Side-chain preferences of a minibinder against deoxyribose-phosphate aldolase

The starting design is a helical minibinder of 85 residues, modelled against bacterial deoxyribose-phosphate aldolase. Its first, fourth and fifth helices gather around the target's N-terminal segment, and the fifth also lies across neighbouring loops. All structures and binding effects described here are computed predictions, and experiments might show otherwise.

Target sequence: MLKKEESLMNIAKMIDHTLLKPNATKEEIKKVCEEAREYGFASVCINPCFVDLAYEMLKDTDVKVCTVVGFPLGANTIETKVVEAVEAVKKGATEIDMVLNISMLKSGEYDYVKKEIGEVVKAVKSHGDIVVKVILETCYLSDEEKIKACEISKEAGADFVKTSTGFGPGGATVEDVKLMRKVVGENFGVKASGGIRSYEDAKAMIEAGANRIGASAGVKIVEEWKKQGLG

Starting binder sequence: SRSNAEIILENGLVTEQDIREASPFARAIYERLAAGAAARAAGEPGAMTADELDDEFDTFFSVPSAKIQIRIQERIQAYLERRRQ

Backbone model:
């Protein structure tokens, strides 16, 4: 008797294992990298000053180094975001989570936001096979603004749209992930982040259309997945 | 019982296009995976276990570009949604 599979993939392969608090120590970053090596997470997601450390610890593995740009406010100038992103790639990052300029989006400056994302994309992809994820910070956006941001991100050549920084007043919701998936369509990345603390939370986001999960609780999530007899 | 890797392969959730676009290194891992799945399905002595096949799929999946990974993930999710209904 065939049973429907609840998940066919090791959920670790969908997790960006995250430590972005401003007071993170080198020892805490090393622990995150050690956990990512042990569990086989998709990436570690850490602040830019730790990219070189994460690279050195993970370069002999398939675990990617992801960092953030213009984070968390999105308010940096285009030129500054480009420099920050390129520096991170040169130090070993292959995934870049940039925050779009929320102020410009809400101001209706869509050409600015498209140029911003496009310039970061162009600059980093000239250095290799680099994944660019655009953080919308959905907690500050109306549905119309979420739709527009997703459209702009895709048109500008990004690879993912991502819900949240984790530093705003709200995180990922099933409703926002469904909307983002609907707008970007198939064959485009959606990352859910902010407040994802359990396998049940991660499963709900994946079923809503997320390809990646940004979480600090990655170990707990995988251990819960294993206990369900799914892996 | 069938491994998750076997279900993925049997249902065409990794396509020839995915493999063609992947690096020669990723293709080699895929070929090893596919041969292992075939041997297990045939009941050959010494074939990989379900867990070993799933580990081999994880190794394959980690190598291709994010674009290829996304396509495979989406086919898997669409497959699961169809089975749920």
């Amino acid at each position: 008797m065939l049973k429907k599979e609840e998940s066919l993939m090791n959920i670790a392969k969908m997790i960006d294992h995250t430590l972005l608090k401003p007071n993170a120590t080198k020892e805490e970053i090393k622990k995150v990298c050690e956990e990512a090596r042990e569990y086989g997470f998709a990436s570690v997601c850490i602040n830019p000053c730790f990219v070189d450390l994460a690279y050195e610890m993970l370069k002999d593995t398939d675990v990617k180094v992801c960092t953030v740009v213009g984070f968390p406010l999105g308010a940096n100038t285009i030129e500054t975001k480009v420099v920050e992103a390129v520096e991170a790639v040169k130090k070993g990052a292959t995934e870049i989570d940039m925050v779009l300029n929320i102020s410009m989006l809400k101001s209706g400056e869509y050409d600015y936001v498209k140029k911003e994302i496009g310039e970061v994309v162009k600059a980093v992809k000239s250095h290799g096979d680099i994944v660019v994820k655009v953080i919308l910070e959905t907690c500050y956006l109306s549905d119309e603004e979420k739709i527009k941001a997703c459209e702009i991100s895709k048109e500008a050549g990004a690879d993912f749209v991502k819900t949240s920084t984790g530093f705003g007043p709200g995180g990922a919701t099933v409703e926002d992930v469904k909307l983002m998936r609907k707008v970007v369509g198939e064959n485009f990345g959606v990352k859910a982040s902010g407040g994802i603390r359990s396998y049940e939370d991660a499963k709900a986001m994946i079923e809503a259309g997320a390809n990646r999960i940004g979480a600090s609780a990655g170990v707990k999530i995988v251990e819960e997945w294993k206990k369900q007899g799914l892996g | 019982s069938r491994s998750n890797a076997e279900i993925i392969l049997e249902n065409g959730l990794v396509t020839e296009q995915d493999i063609r676009e992947a690096s020669p290194f990723a293709r080699a891992i895929y070929e090893r995976l596919a041969a292992g799945a075939a041997a297990r399905a045939a009941g050959e002595p010494g074939a990989m276990t379900a867990d070993e096949l799933d580990d081999e799929f994880d190794t394959f999946f980690s190598v291709p570009s994010a674009k290829i990974q996304i396509r495979i993930q989406e086919r898997i999710q669409a497959y699961l949604e169809r089975r749920r209904q």

Target Leu8 sits among binder Asn4, Ile7, Ile8, Ile76, Tyr79 and Leu80. The binder's fourth helix meets target Met9, Asn10 and Lys13, while binder Ile70 rests against a patch that includes target Phe160 and Phe188.

The first variant is Phe61Trp + Ala66Met + Glu74Tyr. In the starting binder, Phe61 lies against target Met9 and Lys13, Ala66 grazes target Val131, and Glu74 forms a salt bridge with target Arg181 and a hydrogen bond to the Asn187 backbone. The combination is predicted to be harmful. Trp61 keeps the same partners and Met66 reaches target Val131 and Phe160, but Tyr74 loses both polar links, and binder Ser62 no longer bonds to target Lys13. The added bulk may unsettle the fit, though no single substitution can be blamed.

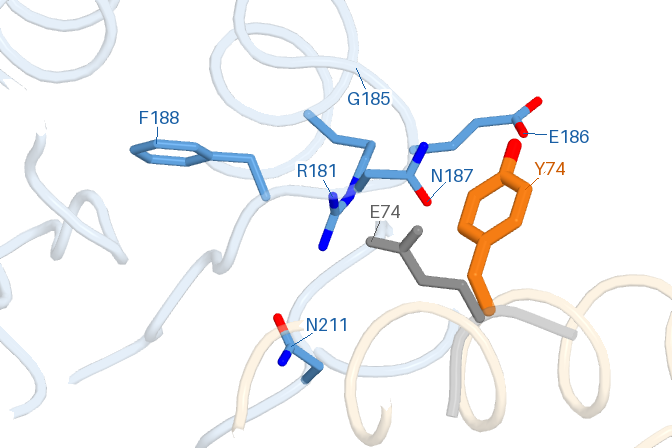
Glu74Tyr near target Arg181, Glu186 and Asn187, with the old side chain in gray, the new one in orange and target residues in blue. In every panel, a dashed line is a polar contact in that particular model; the text goes by what most predictions agree on, which may be fewer bonds.

Arg84Ile replaces a fifth-helix arginine that pairs with target Glu207. It is predicted to be very harmful, and the binder can no longer be placed reliably. Isoleucine has neither the charge nor the reach for that salt bridge, which may secure this end of the helix in the starting design.

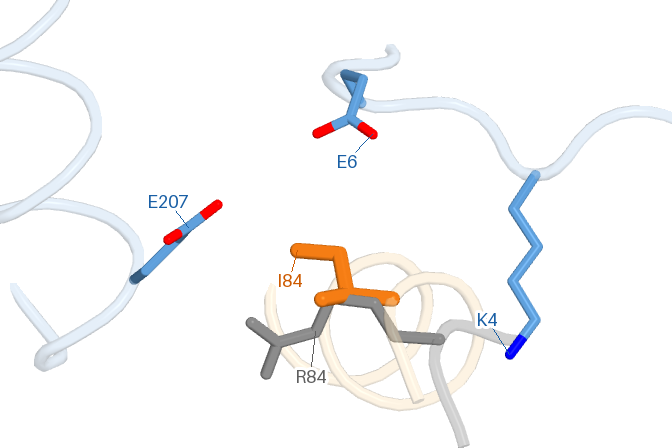
Arg84Ile laid onto the earlier pose, near target Lys4, Glu6 and Glu207.

In the first helix, Asn4Tyr changes a residue that touches target Leu8. This substitution is also predicted to be strongly harmful. No dependable binding arrangement emerges, so contacts cannot explain the result, although a rigid ring may be difficult to accommodate here.

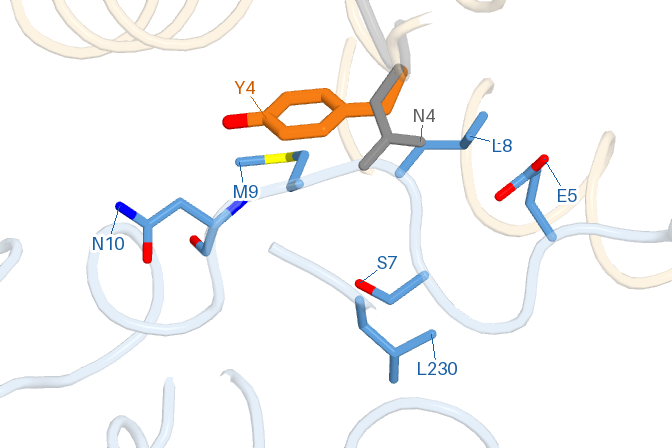
Asn4Tyr laid onto the earlier pose, near target Leu8, Met9 and Asn10.

One helical turn along, Ile7Asp alters a side chain resting on target Glu5 and Leu8. The predicted effect is very harmful, leaving the binder's position uncertain. Aspartate would remove nonpolar cover from the leucine and bring a negative charge near the glutamate, and either could be costly.

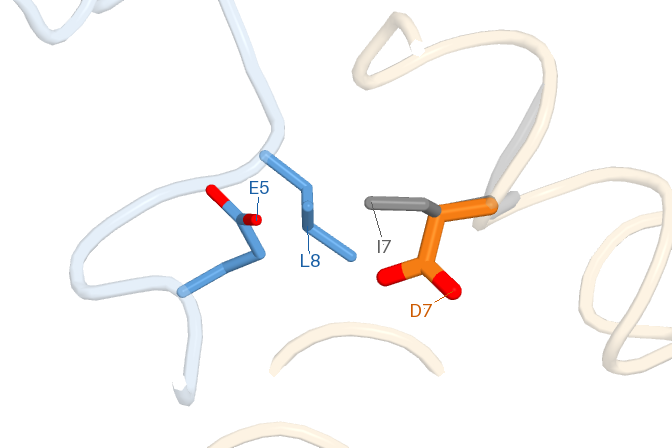
Ile7Asp laid onto the earlier pose, beside target Glu5 and Leu8.

Asn4Arg + Phe25Arg + Gln77Arg spans three helices. Asn4 touches target Leu8, Phe25 in the third helix has no lasting partner, and Gln77 in the fifth only brushes target Ile206 and Glu207. Together the substitutions are predicted to be very helpful, and all are carried forward in the best design so far. Arg4 hydrogen-bonds to the backbone of target Leu8 and lies along Leu8, Asn10 and Trp225. Arg25 forms a salt bridge with target Asp62. Arg77 bonds to the backbone of target Ile206 and Gly209, despite the like charge of nearby target Arg181. Arginine's length and hydrogen-bond donors probably let it reach oxygens that the old residues could not use, but the individual contributions are not separated.

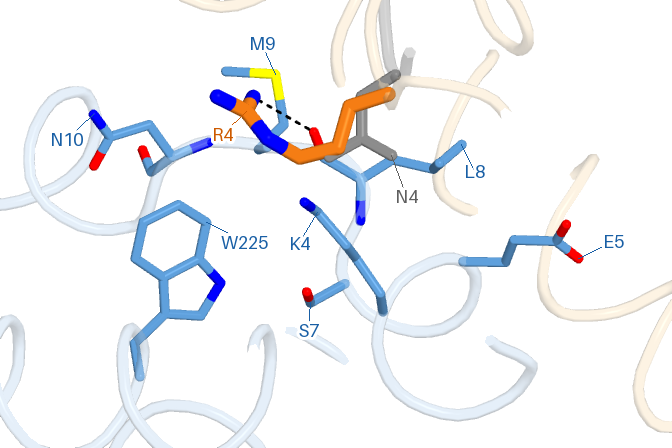
Asn4Arg with target Leu8, Asn10 and Trp225.

On this background, Arg25Asn + Asp54Gln + Arg77Trp changes the partner of target Asp62, a fourth-helix residue without stable contact, and the donor to the backbone of target Ile206 and Gly209. The set is predicted to be severely harmful, and yields no reliable placement. Losing the polar links of both arginines is a plausible cause, as is the bulk of tryptophan.

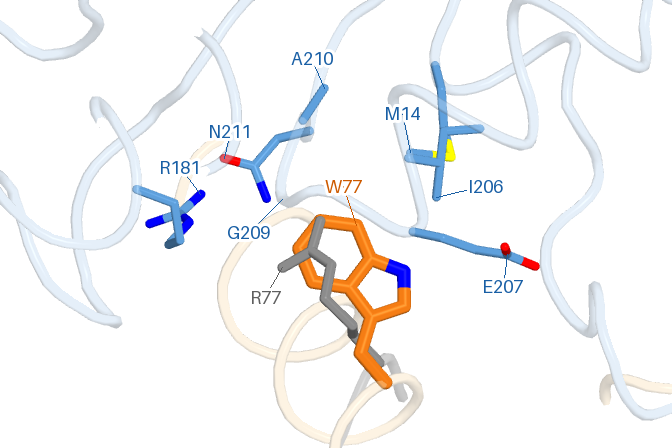
Arg77Trp laid onto the earlier pose, near target Arg181, Ile206 and Gly209.

Leu80Tyr exchanges a fifth-helix leucine lying against target Glu6 and Leu8. It is predicted to be very harmful. The tyrosine touches target Glu5 and Glu6 and hydrogen-bonds to Glu207, but leaves Leu8, while binder Ile70 and Glu74 lose contacts with target Asn211. The ring may shift the helix at a cost that the new bond does not repay.

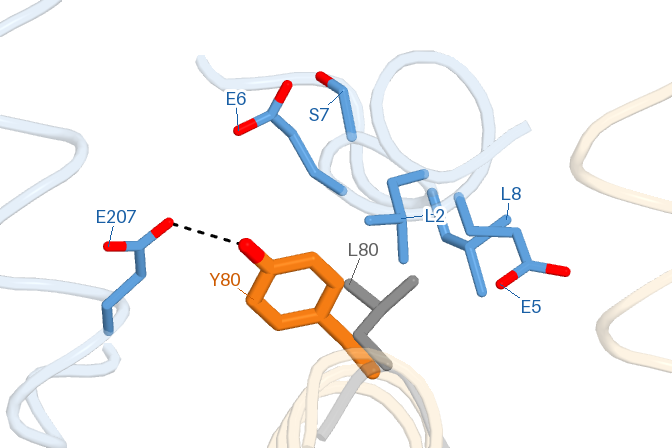
Leu80Tyr among target Glu5, Glu6, Leu8 and Glu207.

Near the binder's N-terminus, Arg2Tyr changes a loop residue that just grazes target Met1. The change is predicted to be harmless but brings no gain, and is not kept. Tyrosine makes only glancing contact with target Met1 and Lys4, which suggests that this position contributes little.

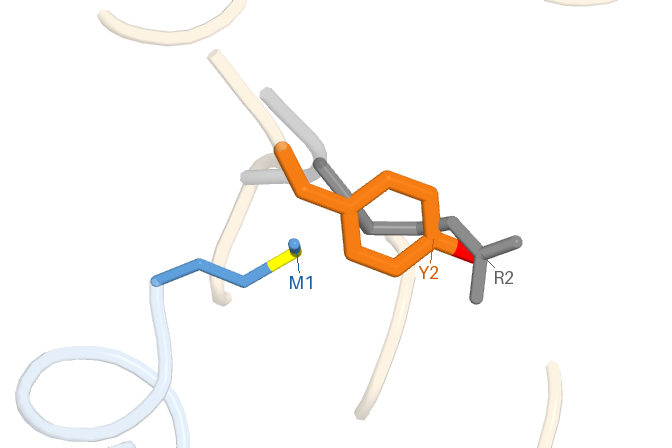
Arg2Tyr beside target Met1.

In Phe57Trp + Ala66Trp + Tyr79Gln, the outgoing Phe57 touches target Met9, Ala66 skims target Val131 and Phe160, and Tyr79 covers target Leu8. This variant is predicted to be strongly harmful. Trp57 adds a bond to the backbone of target Leu8, and Trp66 settles against target Val131 and Asp159. However, Gln79 holds no contact and binder Leu80 also comes away from target Leu8, so uncovering that leucine may outweigh the gains.

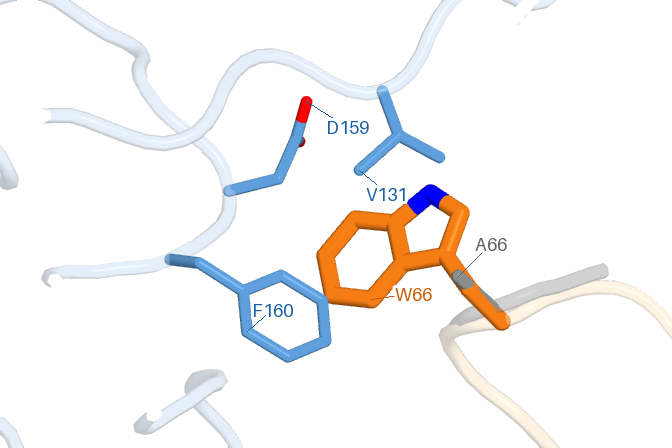
Ala66Trp with target Val131, Asp159 and Phe160.

Glu16Ala removes a charge from the second helix, at a position with no persistent target contact. Its predicted effect is harmless, with essentially no change, and Glu16 stays. Alanine is likewise out of contact, which probably explains the tolerance.

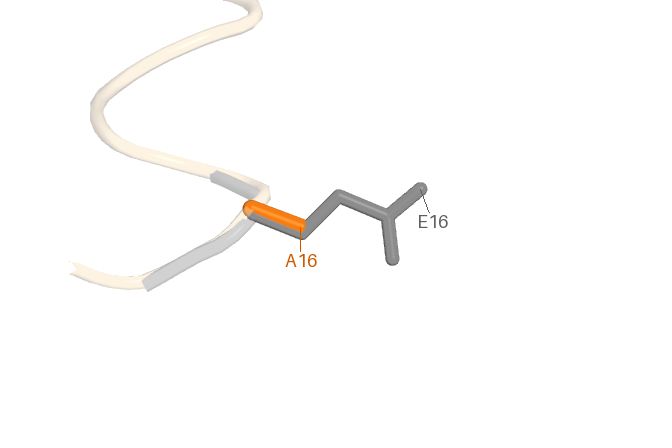
Glu16Ala, with no target residue close enough to be drawn.

Asp54Trp + Phe61Thr + Gln73Leu involves the fourth and fifth helices. Asp54 has no regular partner, Phe61 leans on target Met9 and Lys13, and Gln73 hydrogen-bonds to the backbone and side chain of target Asn211. The combination is predicted to be very harmful, with no trustworthy pose. Leucine cannot make the glutamine's bonds and threonine offers less surface than phenylalanine, so several losses may add up.

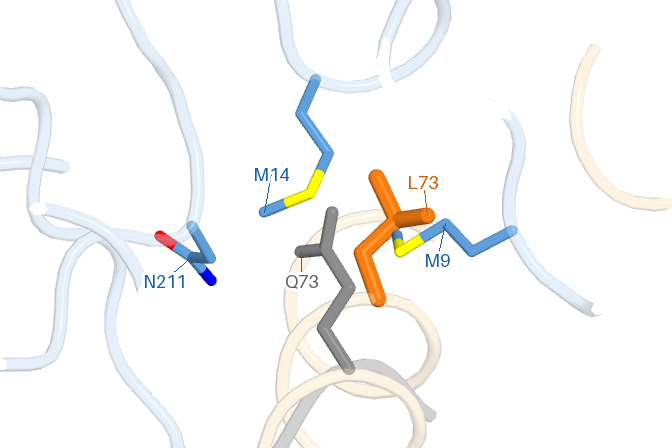
Gln73Leu laid onto the earlier pose, near target Met9, Met14 and Asn211.

Asp58Leu replaces the fourth-helix aspartate that hydrogen-bonds to target Asn10. On its own it is predicted to be strongly harmful. Leucine finds no stable contact, and binder Arg4 trades its backbone bond from target Leu8 to Ser7 while leaving Asn10 and Trp225. The aspartate therefore seems both to hold the target and to help position the arginine.

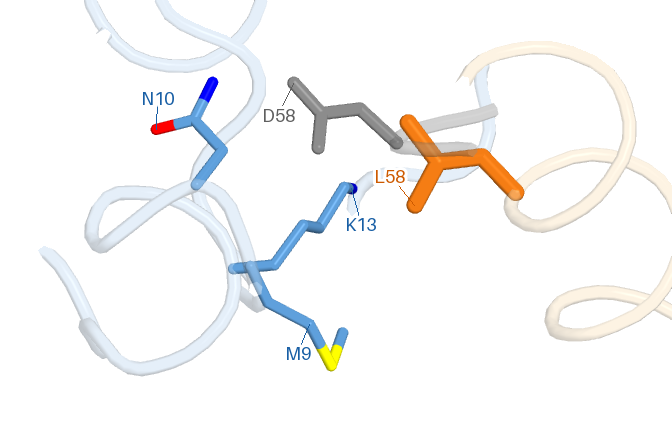
Asp58Leu with target Met9, Asn10 and Lys13.

Arg4Phe + Gln73Tyr + Glu74Ala changes the arginine lying along target Leu8, Asn10 and Trp225, the glutamine bonded to target Asn211, and the glutamate paired with target Arg181. Taken together, these are predicted to be harmful. Phe4 touches target Met9, Tyr73 target Met14 and Asn211, and Ala74 target Glu186, all without the former polar bonds. Binder Ile7 and Ile8 also slip off target Leu8, suggesting a displaced first helix.

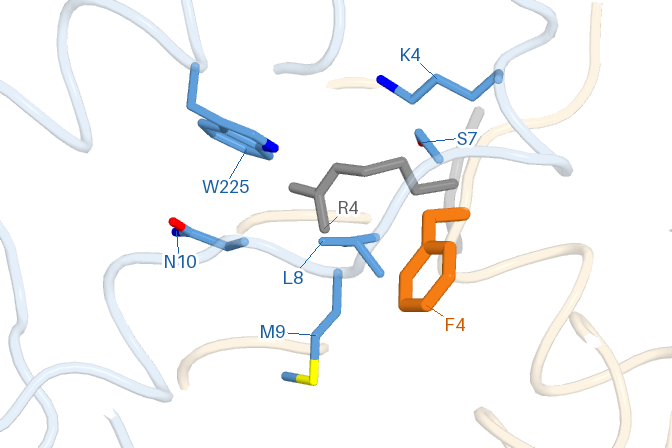
Arg4Phe near target Leu8, Met9, Asn10 and Trp225.

Arg4Thr + Asp58Thr + Ile76Tyr alters the same arginine, the aspartate bonded to target Asn10, and a fifth-helix isoleucine resting on target Leu8 and Met9. The variant is predicted to be very harmful. The binder sits differently, with Thr4 on target Glu5, Thr58 on target Lys4 and Leu8, and Tyr76 on target Met9. Shortening the polar side chains while enlarging the nonpolar one probably spoils the original fit.

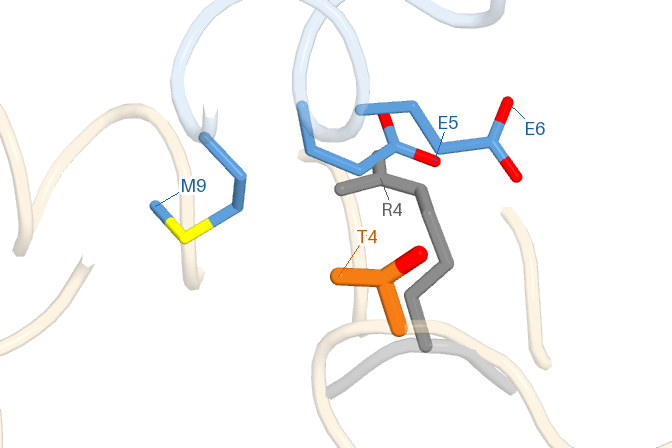
Arg4Thr with the old binder laid onto the new pose, near target Glu5, Glu6 and Met9.

Glu74Ala alone trims the glutamate that pairs with target Arg181, touches Glu186 and bonds to Asn211. It is predicted to be helpful, and joins the three arginines in the best design so far. Alanine retains only the contact with target Glu186, while binder Arg77 now lies against target Arg181 and bonds to the Glu186 backbone. Removing a carboxylate beside the target glutamate may ease repulsion and free Arg77 to engage that loop. The result also suggests that the harm in Arg4Phe + Gln73Tyr + Glu74Ala comes from one or both aromatic substitutions.

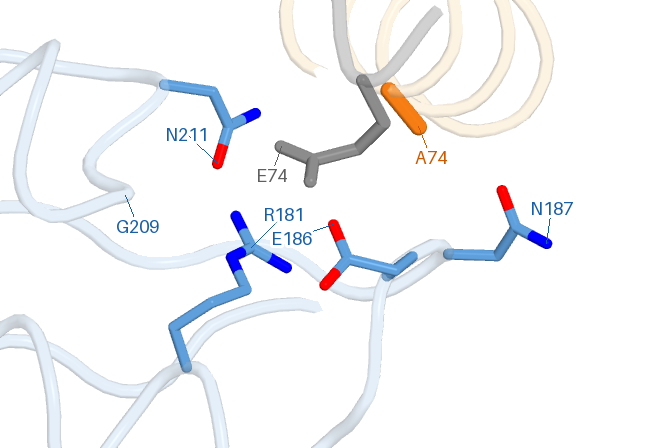
Glu74Ala with target Arg181, Glu186 and Asn211.

Ser1Gln + Ala35Arg + Ala41Glu changes the binder's first residue and two third-helix alanines, none in sustained contact with the target. The set is predicted to be harmless, without benefit, and is not retained. The new side chains also stay clear of the target, so their charges probably matter little.

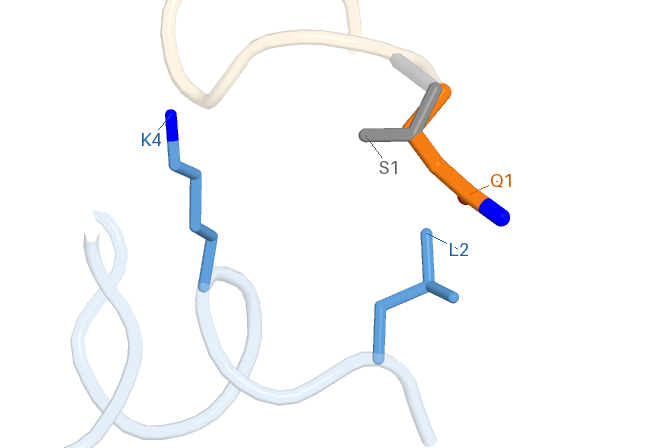
Ser1Gln near target Leu2 and Lys4.

Leu80Arg replaces a leucine that now rests on target Met1, Glu5 and Leu8. It is predicted to be harmless but no improvement, so leucine remains. Arg80 bonds to the backbone of target Glu6 and forms a salt bridge with Glu207. A flexible, charged side chain may offset the lost packing in a way that tyrosine does not, although the two are tested on different backgrounds.

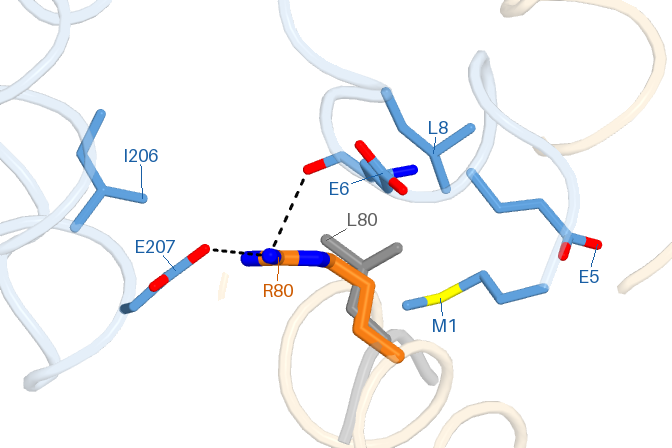
Leu80Arg among target Glu6, Leu8 and Glu207.

The best design overall carries Asn4Arg + Phe25Arg + Glu74Ala + Gln77Arg. It is predicted to bind far better than the starting design, and its interface is modelled with confidence.

Final binder sequence: SRSRAEIILENGLVTEQDIREASPRARAIYERLAAGAAARAAGEPGAMTADELDDEFDTFFSVPSAKIQIRIQARIRAYLERRRQ

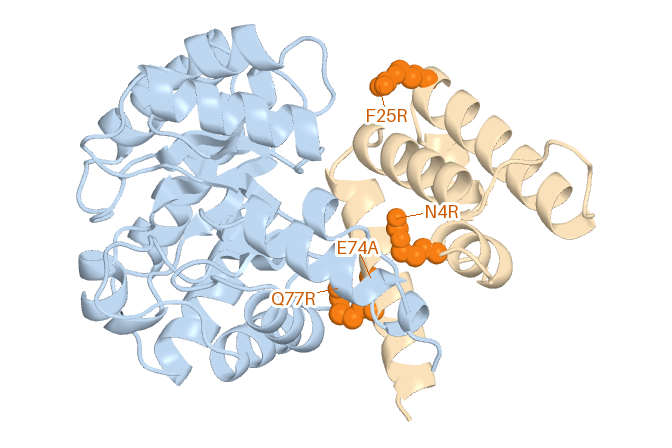
The whole final complex, with the target in pale blue, the binder in pale orange and side chains that differ from the start as orange spheres.

The predictions favor a binder that covers target Leu8 and Met9 with nonpolar surface, supplied here by Ile7, Ile8, Phe61, Ile76, Tyr79 and Leu80, while the unvaried Ile70 rests on target Phe160 and Phe188. Around this core they favor hydrogen-bonding side chains, namely Asp58 for target Asn10 and, less certainly, Gln73 for target Asn211. Arginines at binder positions 4, 25 and 77 are favored as a group, reaching the target's Leu8 backbone, Asp62 and Glu186 respectively. With Arg77 present, a small neutral residue suits position 74 better than glutamate.

The substitutions to avoid on direct predicted evidence are tyrosine at binder position 4 or 80, aspartate at 7, leucine at 58 and isoleucine at 84, although Arg84 touches target Met1 in the final design and no longer pairs with Glu207. Position 80 tolerates arginine, and positions 1, 2, 16, 35 and 41 accept the changes tried. No variant that adds a large aromatic residue at the interface improves predicted binding, even where the ring makes new contacts.